Target, a head-tail adaptor protein from Mesorhizobium: MTGAGDLDRRIELQSATINNSADYNEEVLTWATYASPWAKMEFHSSTESEASARQYAEMGLFFTIRWRPGVDPKHRLIFEDGTYEILGRPREIGRRQFLKLQARLIE

Starting binder, a nanobody numbered sequentially rather than by an antibody scheme: EVQLVESGGGLVQAGESLRLSCAASGSLAKFYIIGWYRQPPGKQREGVAAIFSHGSTIYAESVKGRFAISKANAKNTVYLQMNSLRPEDTAVYYCKVVQPGQDYWGQGTQVTVSS

In silico complex, binder last:
Amino acid sequence: MTGAGDLDRRIELQSATINNSADYNEEVLTWATYASPWAKMEFHSSTESEASARQYAEMGLFFTIRWRPGVDPKHRLIFEDGTYEILGRPREIGRRQFLKLQARLIE
Amino acid sequence: EVQLVESGGGLVQAGESLRLSCAASGSLAKFYIIGWYRQPPGKQREGVAAIFSHGSTIYAESVKGRFAISKANAKNTVYLQMNSLRPEDTAVYYCKVVQPGQDYWGQGTQVTVSS
Repeated sequence: MTGAGDLDRRIELQSATINNSADYNEEVLTWATYASPWAKMEFHSSTESEASARQYAEMGLFFTIRWRPGVDPKHRLIFEDGTYEILGRPREIGRRQFLKLQARLIE
Repeated sequence: EVQLVESGGGLVQAGESLRLSCAASGSLAKFYIIGWYRQPPGKQREGVAAIFSHGSTIYAESVKGRFAISKANAKNTVYLQMNSLRPEDTAVYYCKVVQPGQDYWGQGTQVTVSS
């Protein structure tokens, strides 16, 4: 069971804003940090992430934060300057106690 | 591309220690994760421990306090120190590099812990 004392890693949650650039009607994706929560980082087997039979979703990297509204699978997560995509819908733990996010390193 | 060479496996008695090495060569990305997985007899491969390019570590609950992962920066070599070994730690241990674009696996090294 995750308690607040287990949240010992700092992460950033980012969302993107699409801005049109000047004369060429270009869309520019701008990422901004909207939260910097503390997280518990966990490493699970690929079967928990439900990869297909004998396939490995590989790292099975999870970050658990205190519950908050508005975390979306299209957001991204920064941990120690690495950029991670959020895989699937955030999973609520307890009744609005925690959110568990599965992450994959993308840059 | 990245090549991985594991070493250090073997047969030991319960309670003893082993140290596994994973030497990575080739083009590592700026951000990567190097981890150890194991496949016990008749079971699926499971994660054991991982170390990030910046040095942060994570462990599976079953090995916390007994196993320690570390990295030799100059050699691109990752070590898994396995203490207080138990028969259930018996498995083929694989090294893996996770980085943007493509992941790489080692060939595996057998660890057998007899009671």

The site lies mostly on the target's strands and adjoining loops. It offers the hydrophobic M41, F43, M59, L61, F79, L105 and I106, alongside the charged R9, E80, D81 and E107. The nanobody meets it with its CDR loops and part of its framework.

All structures here, and all verdicts on binding, are computed rather than measured. Each candidate adds one mutation to the parent, the best design so far.

## Candidate 1: I33Y

Q: Claim: the I33Y variant binds better than the parent. Agree or disagree?

A: Disagree; it is predicted to bind far worse. I33, in CDR1, rests against the target's M59. With tyrosine, no reliable binding arrangement emerges, perhaps because the broad ring fits poorly in isoleucine's place.

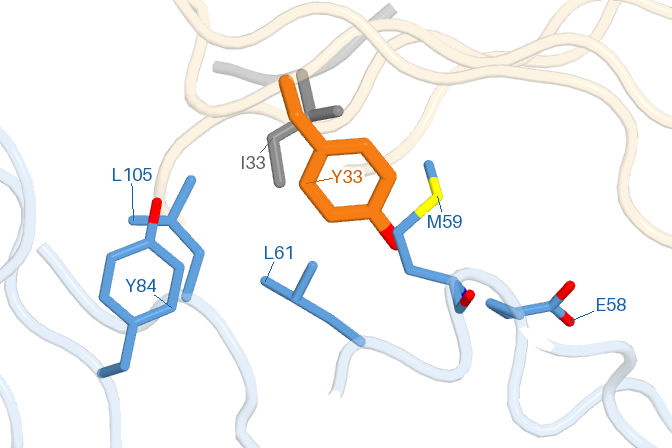
I33Y laid onto the parent's pose near target M59, L61 and Y84, with the old side chain gray, the new one orange and target residues blue. Throughout, dashed lines are the polar contacts of just the one model drawn; some don't hold up in repeat predictions, and the text doesn't count them.

## Candidate 2: F52Y

Q: How should F52Y rank against the parent?

A: Far below it in predicted binding. F52, in CDR2, nestles among the target's M41, L61 and F79, whereas the variant cannot be placed with confidence. Tyrosine adds only a hydroxyl, which is probably costly to bury in these oily surroundings.

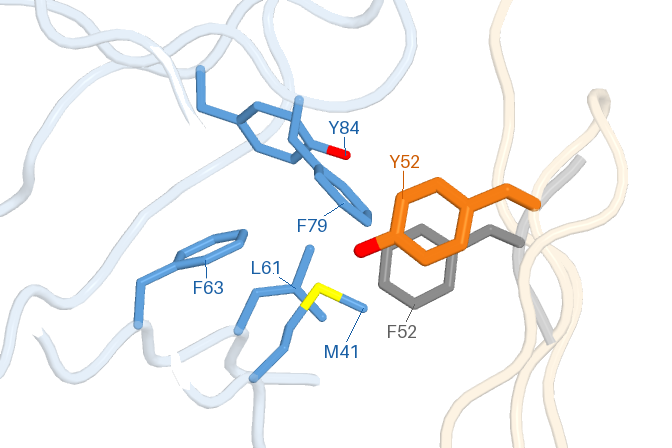
F52Y with target M41, L61, F63, F79 and Y84.

## Candidate 3: I33F

Q: Does I33F improve binding?

A: No, predicted binding is far worse. Replacing the isoleucine beside the target's M59 again leaves the complex uncertain. Phenylalanine has no hydroxyl, so ring size or shape is the likelier problem at this position.

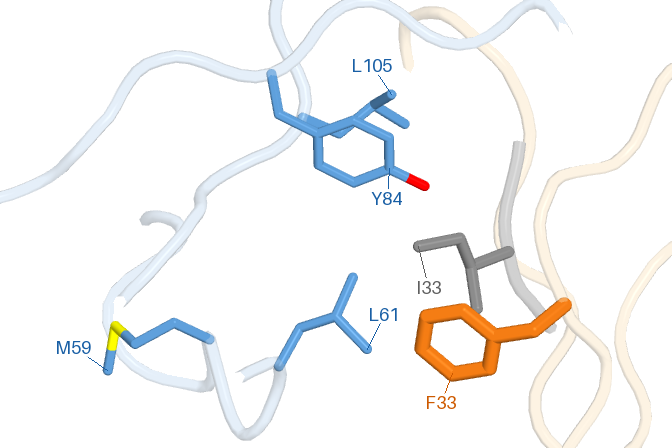
I33F with target M59, L61, Y84 and L105.

## Candidate 4: A50R

Q: What's the binding outcome of A50R?

A: A large predicted reduction. The small A50, in CDR2, touches the target's F43, and the arginine variant finds no convincing fit. A long, charged side chain probably lacks room there.

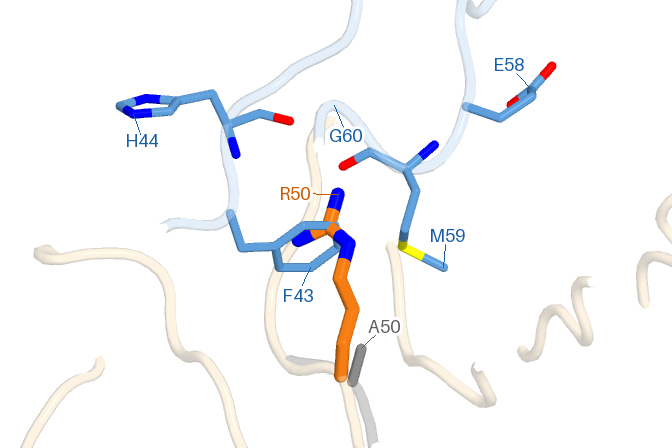
A50R laid onto the parent's pose near target F43, H44, E58, M59 and G60.

## Candidate 5: P100I

Q: Is P100I an improvement over the parent?

A: No, it is predicted to be a large step backward. P100, in CDR3, lies along the target's L105, I106 and E107. Isoleucine might seem suited to the hydrophobic part of that stretch, yet it yields no dependable pose. Its shape may matter more than its oiliness.

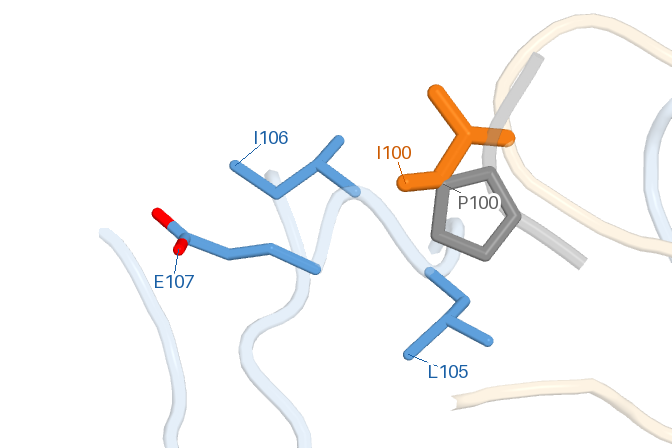
P100I with target L105, I106 and E107.

## Candidate 6: Y59F

Q: Claim: Y59F makes a better binder than the parent. Agree or disagree?

A: Disagree; predicted binding is about equal. Neither ring at this CDR2 position keeps in contact with the target, so removing the hydroxyl presumably costs the interface nothing.

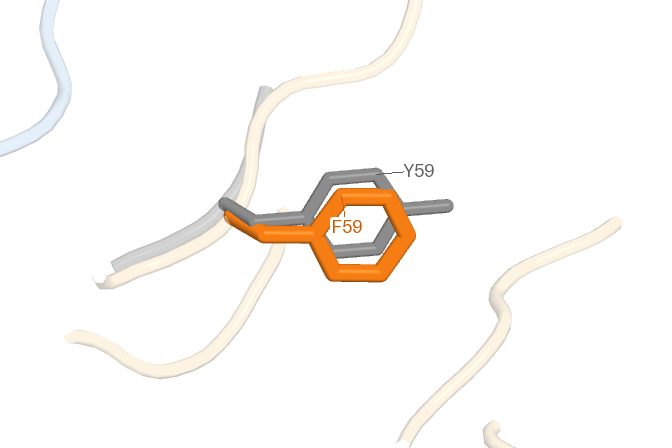
Y59F, with no target residue near enough to draw.

## Candidate 7: Q99E

Q: Where does Q99E rank relative to the parent?

A: Far below it, by prediction. Q99, in CDR3, only grazes the target's L105, yet glutamate leaves the binding mode unresolved. That slight contact does not explain the drop, though the new negative charge may be unwelcome at a site that includes the target's E107.

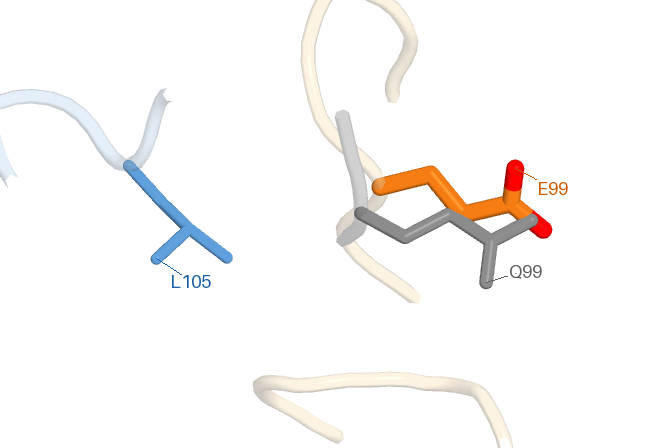
Q99E with target L105.

## Candidate 8: P100V

Q: Does P100V strengthen binding?

A: No, it is expected to weaken it. Valine keeps proline's contact with the target's I106 but loses L105 and E107. Like isoleucine, it branches right beside the backbone, which may suit this part of CDR3 poorly.

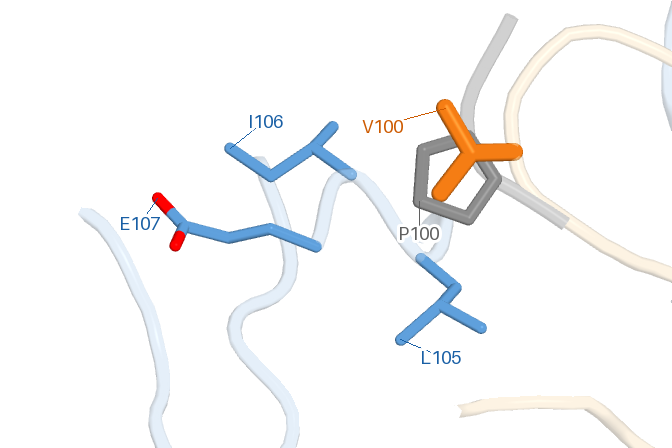
P100V with target L105, I106 and E107.

## Candidate 9: T57Y

Q: What does T57Y do to binding?

A: No meaningful shift is predicted. This CDR2 residue hydrogen-bonds to the target's R9 through its backbone both before and after, which probably explains why the side chain can change. The binder's I58 also gains contact with the target's E42, to no clear benefit.

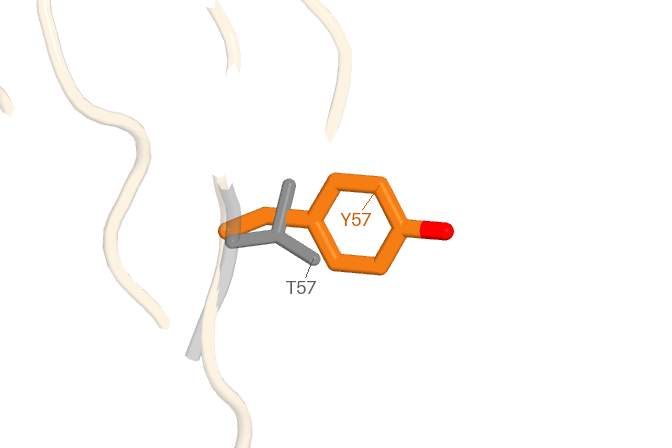
T57Y, with no target residue in drawing range.

## Candidate 10: S56N

Q: Is the S56N variant an advance on the parent?

A: No, it is a step backward in predicted binding. S56, in CDR2, sits against the target's F79 and hydrogen-bonds to E80. Asparagine keeps the E80 bond and adds one to the target's R9, but loses F79. The close fit of serine seems worth more than the extra polar link.

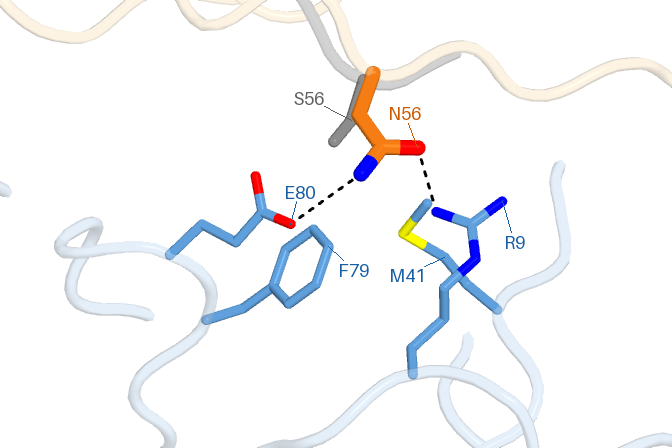
S56N with target R9, M41, F79 and E80.

## Candidate 11: H54G

Q: Claim: the H54G variant outperforms the parent. Agree or disagree?

A: Agree, it is predicted to bind better and becomes the parent. H54, in CDR2, leans on the target's E80 and hydrogen-bonds to it, while glycine merely brushes it. The binder's A50 also loses contact with the target's F43. These losses do not explain a gain; possibly histidine sits awkwardly and the loop settles more easily without it.

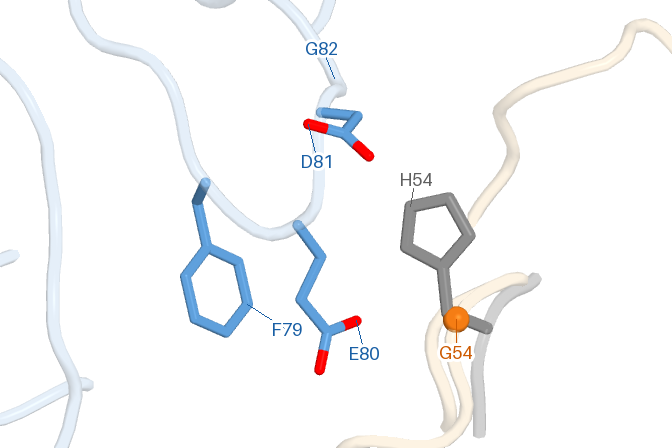
H54G with target F79, E80, D81 and G82.

## Candidate 12: I33Y

Q: How should I33Y rank against the parent that now carries H54G?

A: Below it in predicted binding. Tyrosine gives up isoleucine's contact with the target's M59 and only skims Y84 and L105. The nanobody shifts: its F31 leaves the target's D81, G82 and E107, while its Y32 moves against D81, G82 and L105. The ring appears to fit only by displacing CDR1.

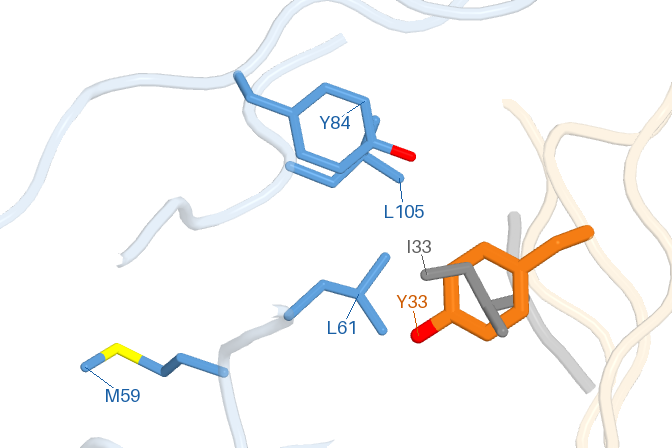
I33Y with target M59, L61, Y84 and L105.

## Candidate 13: P100R

Q: Does P100R improve binding?

A: Yes, according to the prediction, and it is carried forward with H54G. Arginine only lightly touches the target's L105 and I106, and proline's contact with E107 is gone. Elsewhere, the binder's I33 gains the target's L105, its A50 regains F43, and its framework R45 forms a salt bridge with the target's E58. The binder's Y37 loses its contact with the target's M59 and its hydrogen bonds to the E58 and M59 backbone.

The benefit may come from this wider resettling. Unlike valine and isoleucine, both tried on an earlier parent, arginine is flexible and unbranched near the backbone.

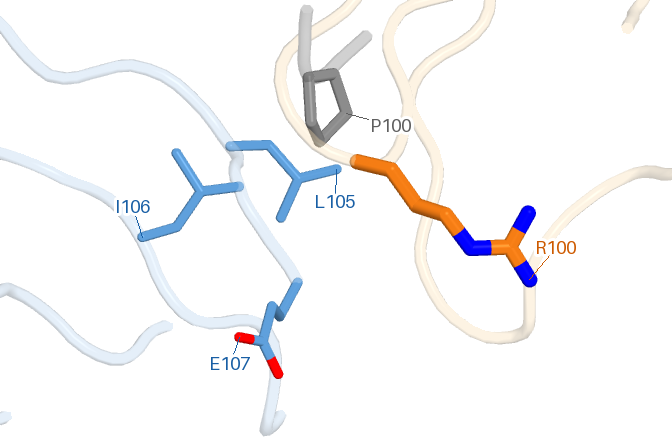
P100R with target L105, I106 and E107.

## Candidate 14: G101H

Q: What's the effect of G101H on binding?

A: A large predicted reduction. The backbone of G101, in CDR3, hydrogen-bonds to the target's R104 and to the backbone of L105. Histidine holds no lasting contact. The binder's R45 also loses its salt bridge and its I58 leaves the target's L61, although its Y37 regains M59. Glycine probably allows a close approach or backbone bend that histidine cannot.

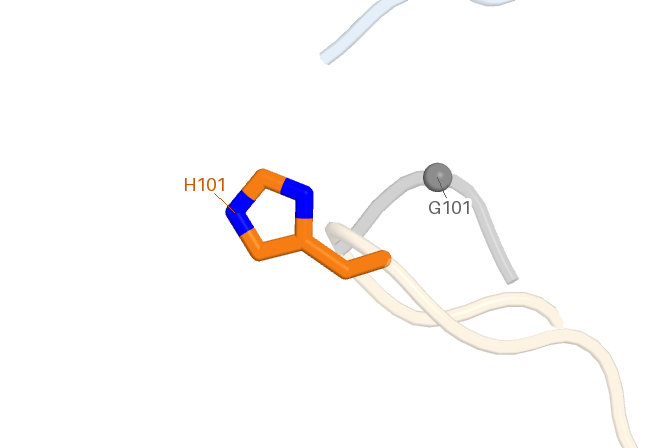
G101H, with the parent laid onto the new pose and no target residue near enough to draw.

## Candidate 15: G54R

Q: Is G54R an improvement over the parent?

A: No, it is predicted to be on par, so glycine stays. Where glycine hardly reaches the target's E80, arginine lies against it and forms a salt bridge with D81. Desolvating the charges and restraining a long side chain may cancel that gain. Size alone therefore seems unlikely to be histidine's drawback here.

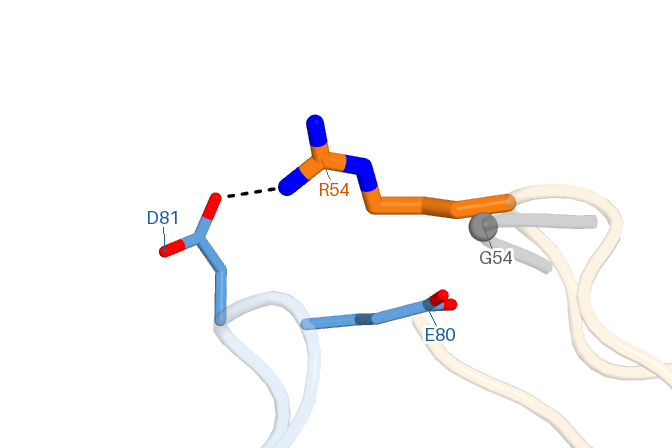
G54R with target E80 and D81.

## Candidate 16: F31I

Q: Claim: F31I binds better than the parent. Agree or disagree?

A: Disagree; it is modelled as about equal and is not kept. F31, in CDR1, covers the target's D81, G82, L105 and E107, and isoleucine retains all but G82. The binder's V98 gains the target's L105, while its I58 loses L61. A sizeable hydrophobic side chain seems sufficient here, aromatic or not.

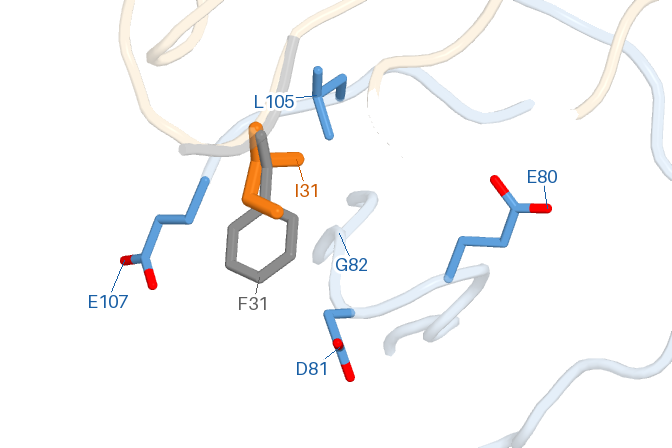
F31I with target E80, D81, G82, L105 and E107.

## Candidate 17: I58L

Q: How should I58L rank against the parent?

A: Above it in predicted binding, so it is kept. I58, in CDR2, meets the target's M41, F43 and L61. Leucine holds M41 and F43 and trades L61 for E42. Moving the branch farther from the backbone may let an equally sized side chain lie better along this stretch.

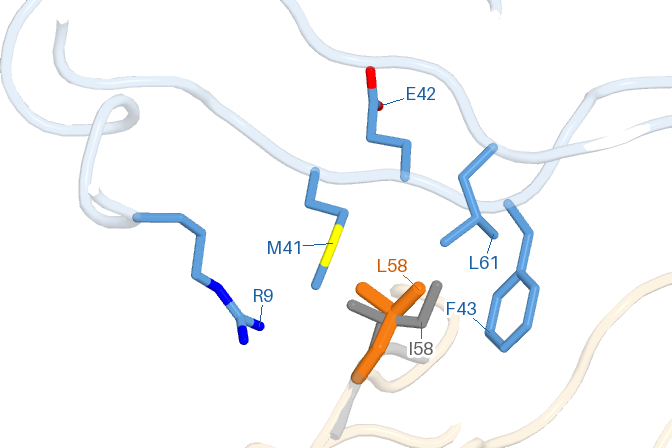
I58L with target R9, M41, E42, F43 and L61.

## The resulting design

The best design carries H54G, I58L and P100R. It has a confidently modelled interface and is predicted to bind far better than the starting nanobody.

Its sequence: EVQLVESGGGLVQAGESLRLSCAASGSLAKFYIIGWYRQPPGKQREGVAAIFSGGSTLYAESVKGRFAISKANAKNTVYLQMNSLRPEDTAVYYCKVVQRGQDYWGQGTQVTVSS

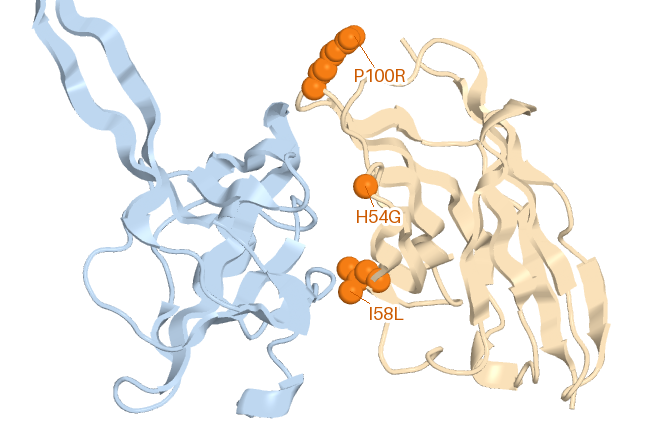
The whole final complex, with the target pale blue, the binder pale orange and side chains that differ from the start as orange spheres.

## What this target wants

The predictions favor closely fitted hydrophobic side chains over the target's M41, F43, L61 and F79: phenylalanine at binder position 52, leucine at 58 and a small alanine at 50, with the binder's Y37 also against F43. In CDR1, they favor isoleucine at 33, beside the target's Y84 and L105, and accept phenylalanine or isoleucine at 31.

The favored polar links run from the binder's S56 to the target's E80, its position 57 backbone to R9, its R45 to E58, and its G101 backbone to R104 and L105. Glycine or arginine suits binder position 54, and arginine does best of the residues tried at 100.

On the binder, the predictions argue against aromatic rings at 33, arginine at 50, a hydroxyl on the ring at 52, asparagine at 56, glutamate at 99, valine or isoleucine at 100, and histidine at 101. An added hydrogen bond or salt bridge does not by itself promise better predicted binding.